User: The target is a corrinoid adenosyltransferase from Chloroflexota.

Target sequence: MNLLIIFNLFCSQGEMPRVYTRSGDDGDTGLLYGGRISKSDLLTETYGTVDELVSTMGFARPISQSDKVKETLMKLQKQLFQIASELATLPENYSHLEKNLGLISGDWVEALEQIIDTFKAEVELPSAFIVPGASRASAVIDISRSICRRAERLVVELKNQNRLPNLEVLRYMNRLSDLLFVIARYEDKELPFELTTGG

Starting minibinder: MMSIADLFLRLSNDGRSVLFGLLFNPDASEEEVEEALEQIDDEDDREIVLEIYERIKESGGDPFYYLYQFFALIFQ

The two are predicted to dock like this:
């Protein structure tokens, strides 16, 4: 695959990015299309939590035993990066975001629902509470689910402060946590139920 | 010759907007790329966006990895 082969070519061509700029040493950070805000602002916390979600999905991908799970997680990581761009844009700069990138839509939420259905068709979901940890991959996917729920709470706070221009972001985060639950169960579908349910 | 990172840091917000649109949707036709570049009034910005885009396209890699690096540069 060109991705794996090309990575070394980027490094060898002198295309190494800067690692630091010192511009954030005073406790503020830049935004996607200009402006600076506190590193402790609700916007910064929210897109930082989405970035953390992307990272934990990246941890789950290489240890998953399923190509379907790996491909789905990569697709979700790319979608979440676009959501993060919406969260990292000040209202006065929103035109830059809308013009060339666009906003996520209800179609994205419907696509998540369709993906959920494809996984549910191949796994029996437990009727009891589960305790995560049957496998390393599913444990990380369940961590991702918890982070997704934390990001959703932060998105709700943005909405309550009238700082969430696109309510589809909230719907997406809510549905994504359902998908991550199902993916974790799918990852463990060849393992005994007792490893998560006790019976 | 400037690195892609150094070129990116010189872009205006208009240049960033066009570049991200192209990288998020890498299957754009040449006509669509030309239309996007016309949004940028500053000729230097336009040249920088085109240079970055061409280097990424010639690499054959997934633009997502470059997008991640650009966001990291902004959000430090």
């Amino acid at each position: 695959m060109n991705l794996l082969i090309i990575f070394n070519l980027f490094c060898s061509q002198g295309e190494m990015p800067r690692v630091y700029t010192r511009s954030g040493d005073d406790g503020d950070t830049g935004l996607l299309y200009g402006g600076r805000i506190s590193k402790s602002d609700l916007l910064t916390e929210t897109y930082g939590t989405v970035d953390e979600l992307v990272s934990t999905m990246g941890f789950a991908r290489p240890i998953s035993q399923s190509d379907k799970v790996k491909e789905t997680l990569m697709k979700l990581q790319k979608q979440l990066f676009q959501i993060a761009s919406e969260l990292a844009t000040l209202p006065e700069n929103y035109s830059h975001l809308e013009k060339n990138l666009g906003l996520i839509s209800g179609d994205w939420v419907e696509a998540l629902e369709q993906i959920i259905d494809t996984f549910k068709a191949e796994v029996e979901l437990p009727s009891a509470f589960i305790v995560p940890g049957a496998s390393r991959a599913s444990a990380v996917i369940d961590i991702s689910r918890s982070i997704c729920r934390r990001a959703e709470r932060l998105v709700v706070e943005l909405k309550n402060q009238n700082r969430l221009p696109n309510l589809e972001v909230l719907r997406y985060m809510n549905r994504l946590s359902d998908l991550l639950f199902v993916i974790a169960r799918y990852e463990d579908k060849e393992l005994p139920f007792e490893l998560t349910t006790g019976g | 010759m400037m690195s892609i990172a150094d070129l990116f840091l010189r872009l205006s917000n208009d240049g960033r907007s066009v570049l991200f649109g192209l990288l998020f949707n890498p299957d754009a036709s040449e006509e669509e790329v030309e239309e996007a570049l016309e949004q940028i009034d500053d000729e230097d910005d336009r040249e920088i966006v085109l240079e970055i885009y061409e280097r990424i396209k010639e690499s054959g890699g997934d633009p997502f990895y470059y997008l991640y690096q650009f966001f990291a540069l902004i959000f430090q």

Model: All structures and binding outcomes here are computed predictions, not measurements.

User: The first variant changes the binder's Phe24 to Arg and Ile74 to Pro. Phe24 rests on the target's Phe81, Gln82 and Leu101, and Ile74 on Gly30, Leu31 and Leu32. What is the expected effect?

Model: Binding is expected to diminish sharply, so the starting sequence remains the working design. The binder can no longer be placed reliably. Arginine brings charge to a greasy patch and proline may distort the backbone; either could be responsible.

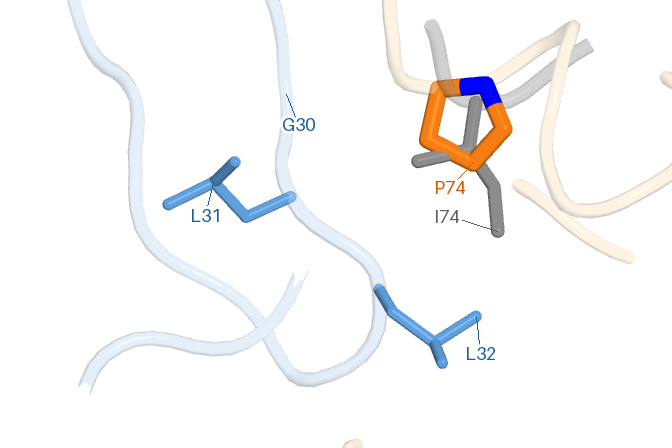
Ile74 to Pro by Gly30, Leu31 and Leu32, with the old side chain gray, the new one orange and target residues blue. Only one of the repeated predictions is pictured each time, with dashes for its possible hydrogen bonds; the text counts only contacts that most of the models share.

User: Phe24 to Tyr, at that same Phe81 patch: good idea or bad?

Model: Good idea: predicted affinity rises, and this becomes the working design. Tyr24 keeps Phe81 and Leu101 and adds packing and hydrogen bonds with the target's Lys78. It probably helps by combining a ring with a polar tip, though other contacts shift too.

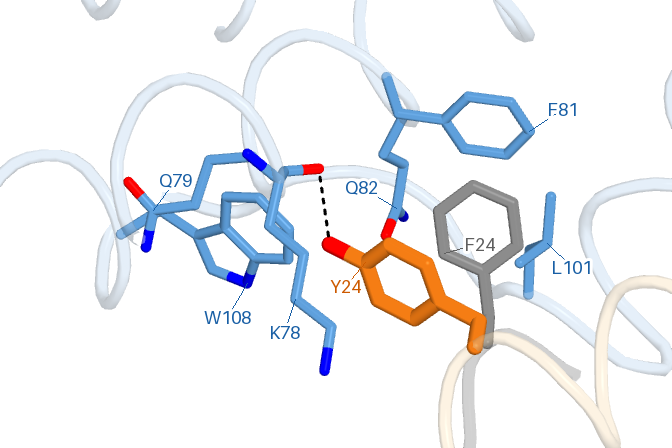
Phe24 to Tyr among Lys78, Phe81, Gln82 and Leu101.

User: Ile4 to Glu and Leu9 to Val, in the first helix? Ile4 grazes the target's Gly14 and Glu15, and Leu9 leans on Arg18. Better or worse?

Model: Neither; predicted binding is about equal, and the working design stays. Neither new residue holds a steady contact, suggesting the old ones contribute little.

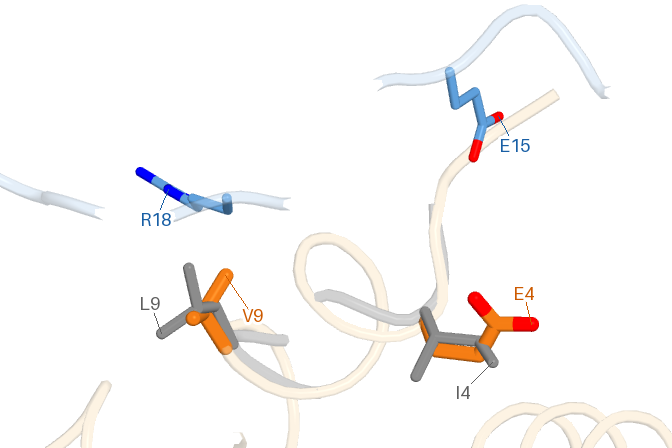
Ile4 to Glu and Leu9 to Val near Glu15 and Arg18.

User: Leu73, in the last helix, also packs against the target's Arg18. What should Leu73 to Asp do?

Model: It is expected to weaken binding and is dropped. Despite their opposite charges, Asp73 makes no lasting contact with Arg18. Leucine's nonpolar packing apparently suits this spot better.

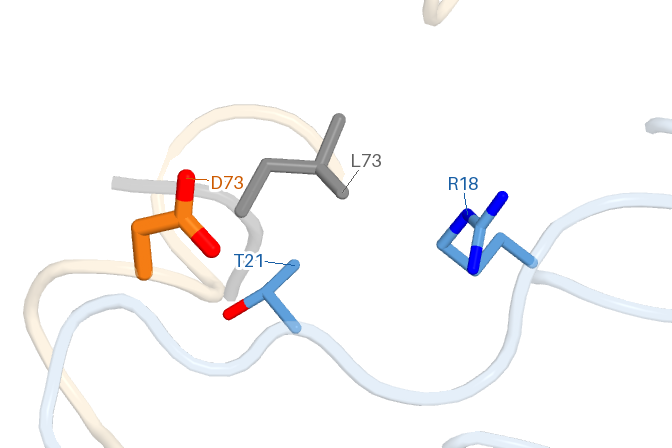
Leu73 to Asp near Arg18 and Thr21.

User: Is Ala36 to Lys with Phe75 to Thr a good idea? Ala36 has no steady contact. Phe75 covers the target's Gly30, Leu31, Tyr47 and Ala88, and its backbone hydrogen-bonds to Thr29.

Model: Yes, modelled affinity rises, and both mutations join the working design. Lys36 reaches the target's Asn100 with a hydrogen bond. Thr75 keeps Thr29 and Tyr47, while the binder's Phe71 picks up Ala88. The added bond or the reduced bulk could explain the gain.

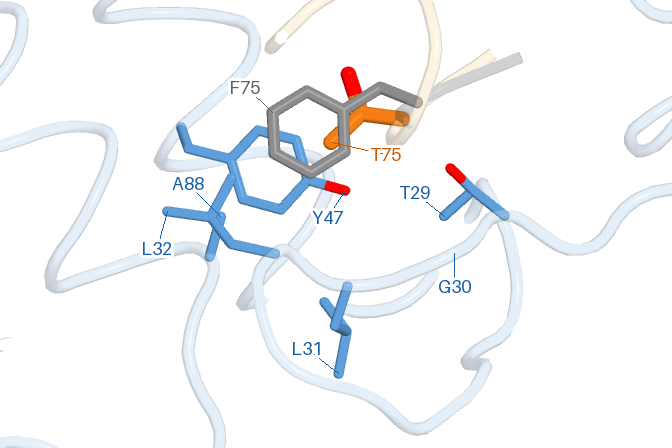
Phe75 to Thr beside Thr29, Leu31, Tyr47 and Ala88.

User: Better or worse with Asp6 to Trp, Ser17 to Gln and Thr75 to Ile? Asp6 forms a salt bridge with the target's Arg18. Ser17 sits against Tyr33 and His96, bonding to Asn100 and the His96 backbone. Thr75 holds Thr29 and Tyr47.

Model: Far worse in the prediction, so none is kept. The binder shifts position, with Trp6 lying on the target's Phe10 and the salt bridge gone. Gln17 loses the bond to His96, and Ile75 the one to Thr29. These polar links may hold the pose, but their shares cannot be separated.

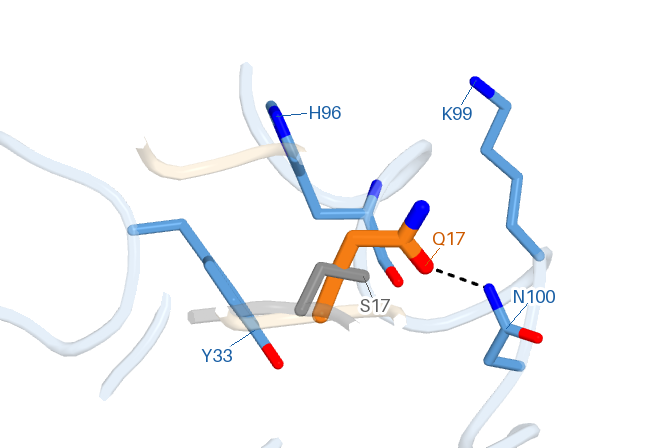
Ser17 to Gln among Tyr33, His96, Lys99 and Asn100.

User: What is expected of Asp44 to Glu, Phe64 to Leu and Gln76 to His? Asp44 has no regular partner, Phe64 lies on the target's Met74, Gln77, Lys78 and Phe81, and the Gln76 backbone bonds to Lys39.

Model: They are expected to enhance binding, and all three enter the working design. Glu44 still has no partner, Leu64 keeps only Gln77 and Lys78, and His76 just brushes the target. The contacts do not explain this gain.

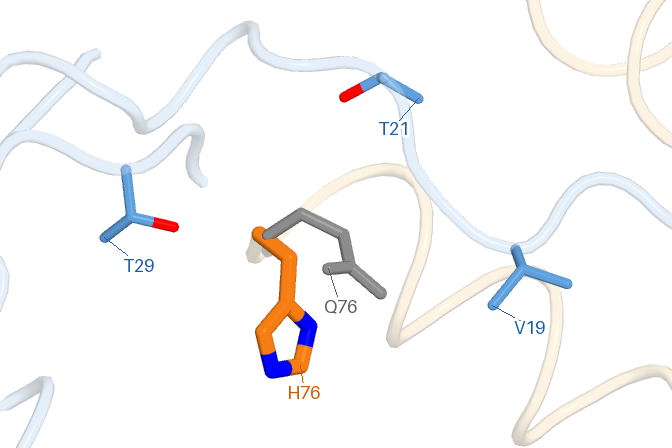
Gln76 to His near Val19, Thr21 and Thr29.

User: Phe71 nestles among the target's Leu32, Tyr47, Phe81, Ala84 and Ala88. Phe71 to Leu: good idea or bad?

Model: Neither, really. Computed binding holds steady, and Phe71 stays. Leucine keeps Leu32, Phe81 and Ala84, so a smaller nonpolar side chain seems sufficient.

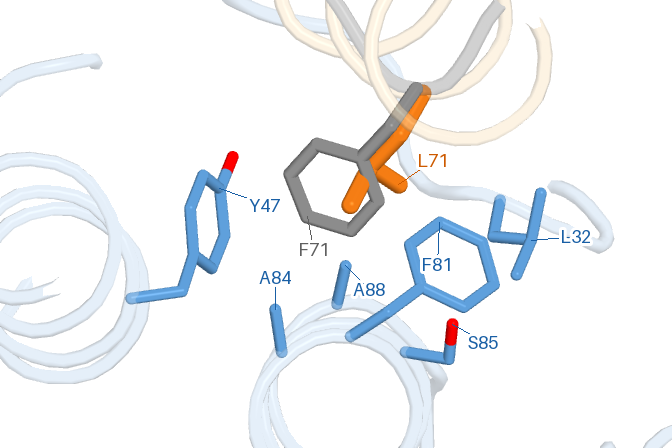
Phe71 to Leu among Leu32, Tyr47, Phe81, Ala84 and Ala88.

User: How do Phe20 to Val and Tyr24 to Leu compare? Phe20 lies against the target's Leu32 and Phe81, and Tyr24 against Lys78, Phe81 and Leu101.

Model: Predicted binding is far worse, and both are discarded. Val20 loses Leu32. Leu24 still packs but cannot hydrogen-bond to the Lys78 backbone. Greasiness alone may not replace these two rings in the second helix, though either mutation could dominate.

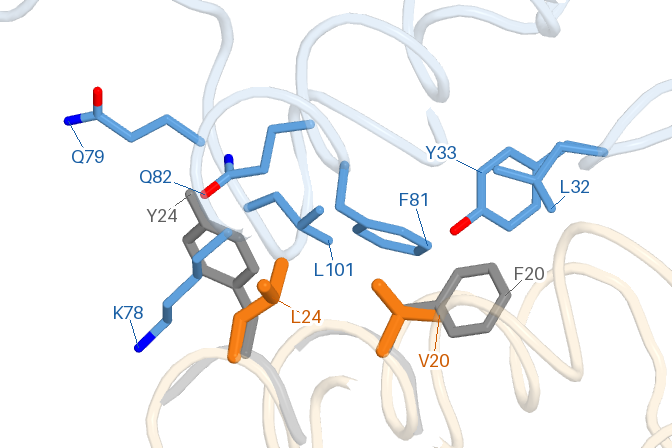
Tyr24 to Leu and Phe20 to Val near Leu32, Lys78, Phe81 and Leu101.

User: What about Asn13 to Ser with Gln39 to His? Asn13 touches the target's Tyr33 and His96 and bonds to the Tyr33 backbone; Gln39 bonds to Asn100.

Model: No real effect is expected, and the working design is unchanged. Ser13 preserves asparagine's contacts, while His39 rests on the target's Lys99. Both position 39 and Lys36 lose their bonds to Asn100, so those look dispensable here.

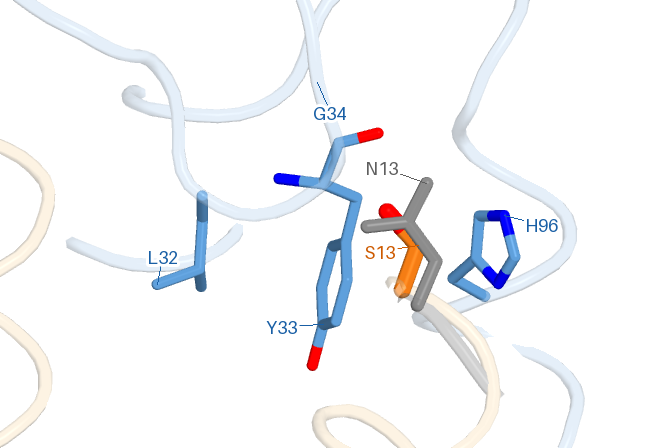
Asn13 to Ser beside Tyr33 and His96.

User: Good idea to change Lys36 to Gln, Leu73 to Tyr and Thr75 to Tyr? Lys36 bonds to the target's Asn100, Leu73 leans on Arg18, and Thr75 meets Thr29 and Tyr47.

Model: Bad idea; modelled binding drops, and the variant is set aside. Gln36 and Tyr73 hardly reach their partners, and Tyr75 packs on Thr29 and Tyr47 without the backbone bond. Two bulky rings may fit this corner poorly, but no single cause is isolated.

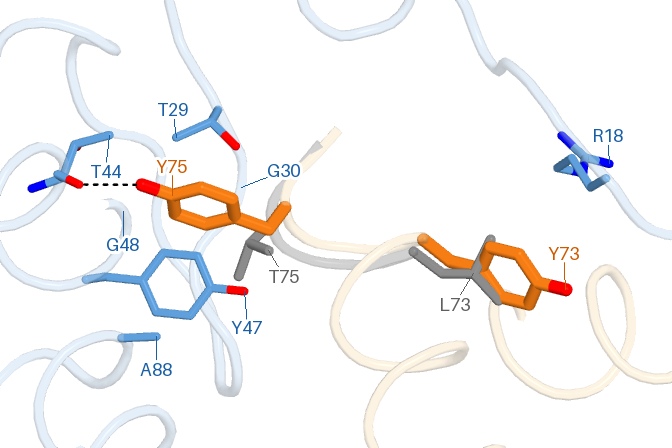
Thr75 to Tyr and Leu73 to Tyr near Arg18, Thr29 and Tyr47.

User: Better or worse with Arg16 to Gln and Tyr68 to Phe? Arg16 lies along the target's Tyr33 and bonds to the Leu32 backbone. Tyr68 packs against Val54 and Phe81, bonding to the backbone of Gln77 and Phe81.

Model: Neither; the prediction is about level, so neither is adopted. Gln16 only skims Tyr33, and Phe68 keeps the packing without the hydrogen bonds. The ring at 68 seems to matter more than its hydroxyl.

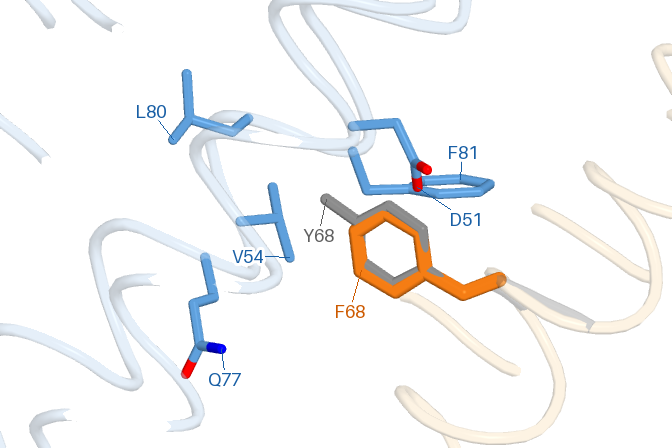
Tyr68 to Phe among Val54, Gln77 and Phe81.

User: Tyr68 and Phe71 both press on the target's Phe81. What is the expected effect of Tyr68 to Arg with Phe71 to Tyr?

Model: Binding is expected to diminish, and the pair is dropped. Arg68 scarcely meets Phe81. Tyr71 gains a hydrogen bond to the target's Asp51 but loses Leu32 and Tyr47. One polar bond probably cannot repay the lost nonpolar packing.

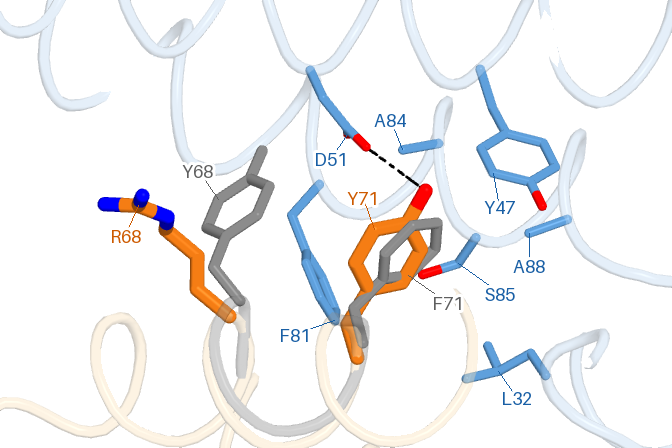
Phe71 to Tyr and Tyr68 to Arg near Leu32, Tyr47, Asp51 and Phe81.

User: Asn13 to His, where asparagine meets the target's Tyr33 and His96: good idea or bad?

Model: Neither; predicted binding holds steady, and Asn13 remains. Histidine makes the same contacts, as serine does, so several polar side chains seem able to bond to the Tyr33 backbone.

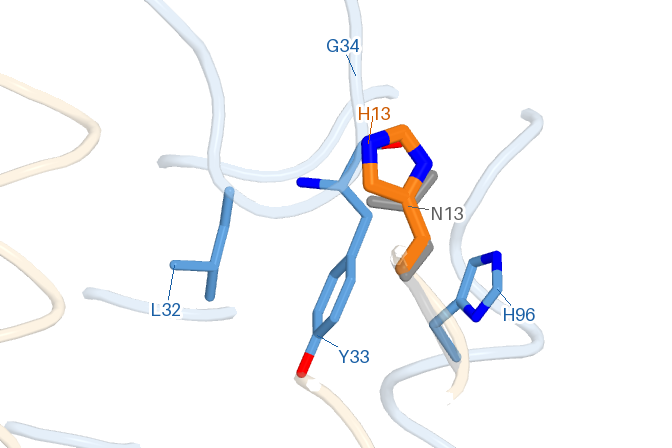
Asn13 to His beside Tyr33 and His96.

User: Does Arg16 to Glu, next to the target's Leu32 and Tyr33, leave binding better or worse?

Model: About equal in the prediction, so Arg16 stays. Glu16 still lies along Tyr33 and bonds to that residue's backbone instead of Leu32's. Charge appears unimportant here.

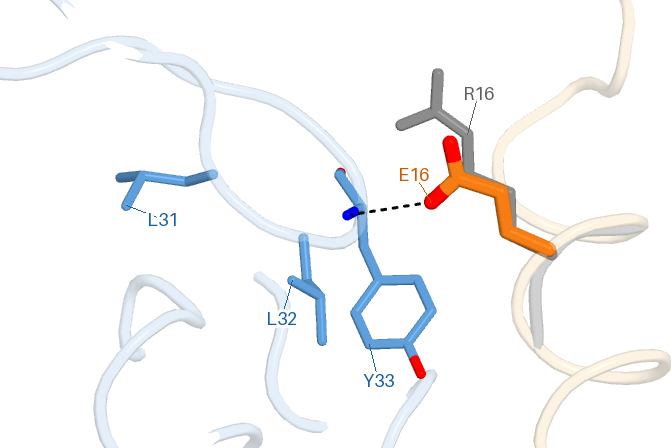
Arg16 to Glu beside Leu32 and Tyr33.

User: What is expected of Tyr24 to Glu with Leu64 to Trp? Tyr24 engages the target's Lys78, Phe81 and Leu101, and Leu64 touches Gln77 and Lys78.

Model: A large loss of binding is predicted, and neither is kept. Glu24 retains only Leu101. Trp64 spreads onto Met74 and Phe81, while the binder's Tyr68 comes away from Phe81. Losing the ring at 24 is a plausible cause, but tryptophan may also crowd its neighbor.

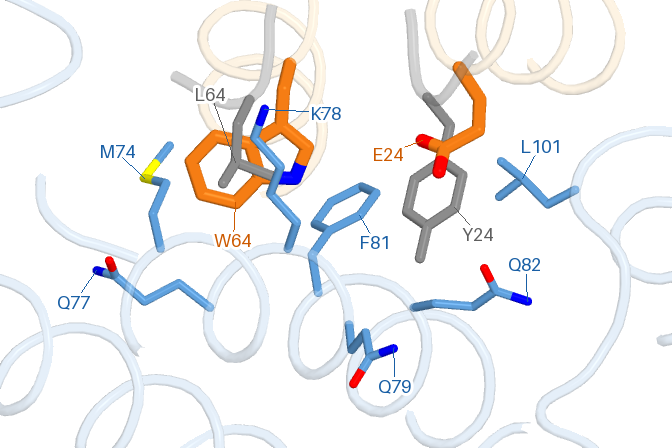
Tyr24 to Glu and Leu64 to Trp near Met74, Lys78, Phe81 and Leu101.

User: Which design is best overall?

Model: The one carrying Phe24 to Tyr, Ala36 to Lys, Asp44 to Glu, Phe64 to Leu, Phe75 to Thr and Gln76 to His. It is predicted to bind far better than the start, with a confidently modelled interface.

Final sequence: MMSIADLFLRLSNDGRSVLFGLLYNPDASEEEVEEKLEQIDDEEDREIVLEIYERIKESGGDPLYYLYQFFALITH

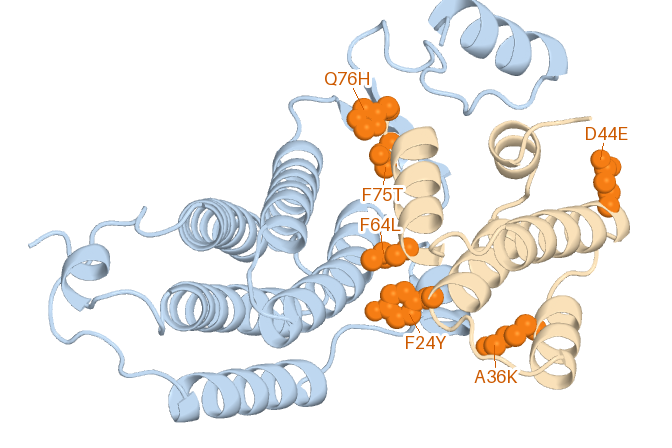
The final complex, target pale blue and binder pale orange, with side chains that differ from the start as orange spheres.

User: What does this target want from a binder?

Model: The predictions favor nonpolar cover over the target's Phe81 and Leu32, supplied by binder positions 20, 24, 67, 68, 71 and 74. Tyrosine does best at 24, position 68 accepts Tyr or Phe, and 71 accepts Phe or Leu. Leu73 suits the target's Arg18. The best design also keeps Phe20, Ile74, Asp6 and Ser17 and has a compact Thr75, though these are only tested alongside other mutations. Positions 13 and 16 tolerate varied polar side chains.

The predictions discourage aspartate at 73. With less certainty, because the mutations come in groups, they also discourage charge at 24 or 68, removing the rings at 20 and 24, proline at 74, and tyrosines at 73 and 75.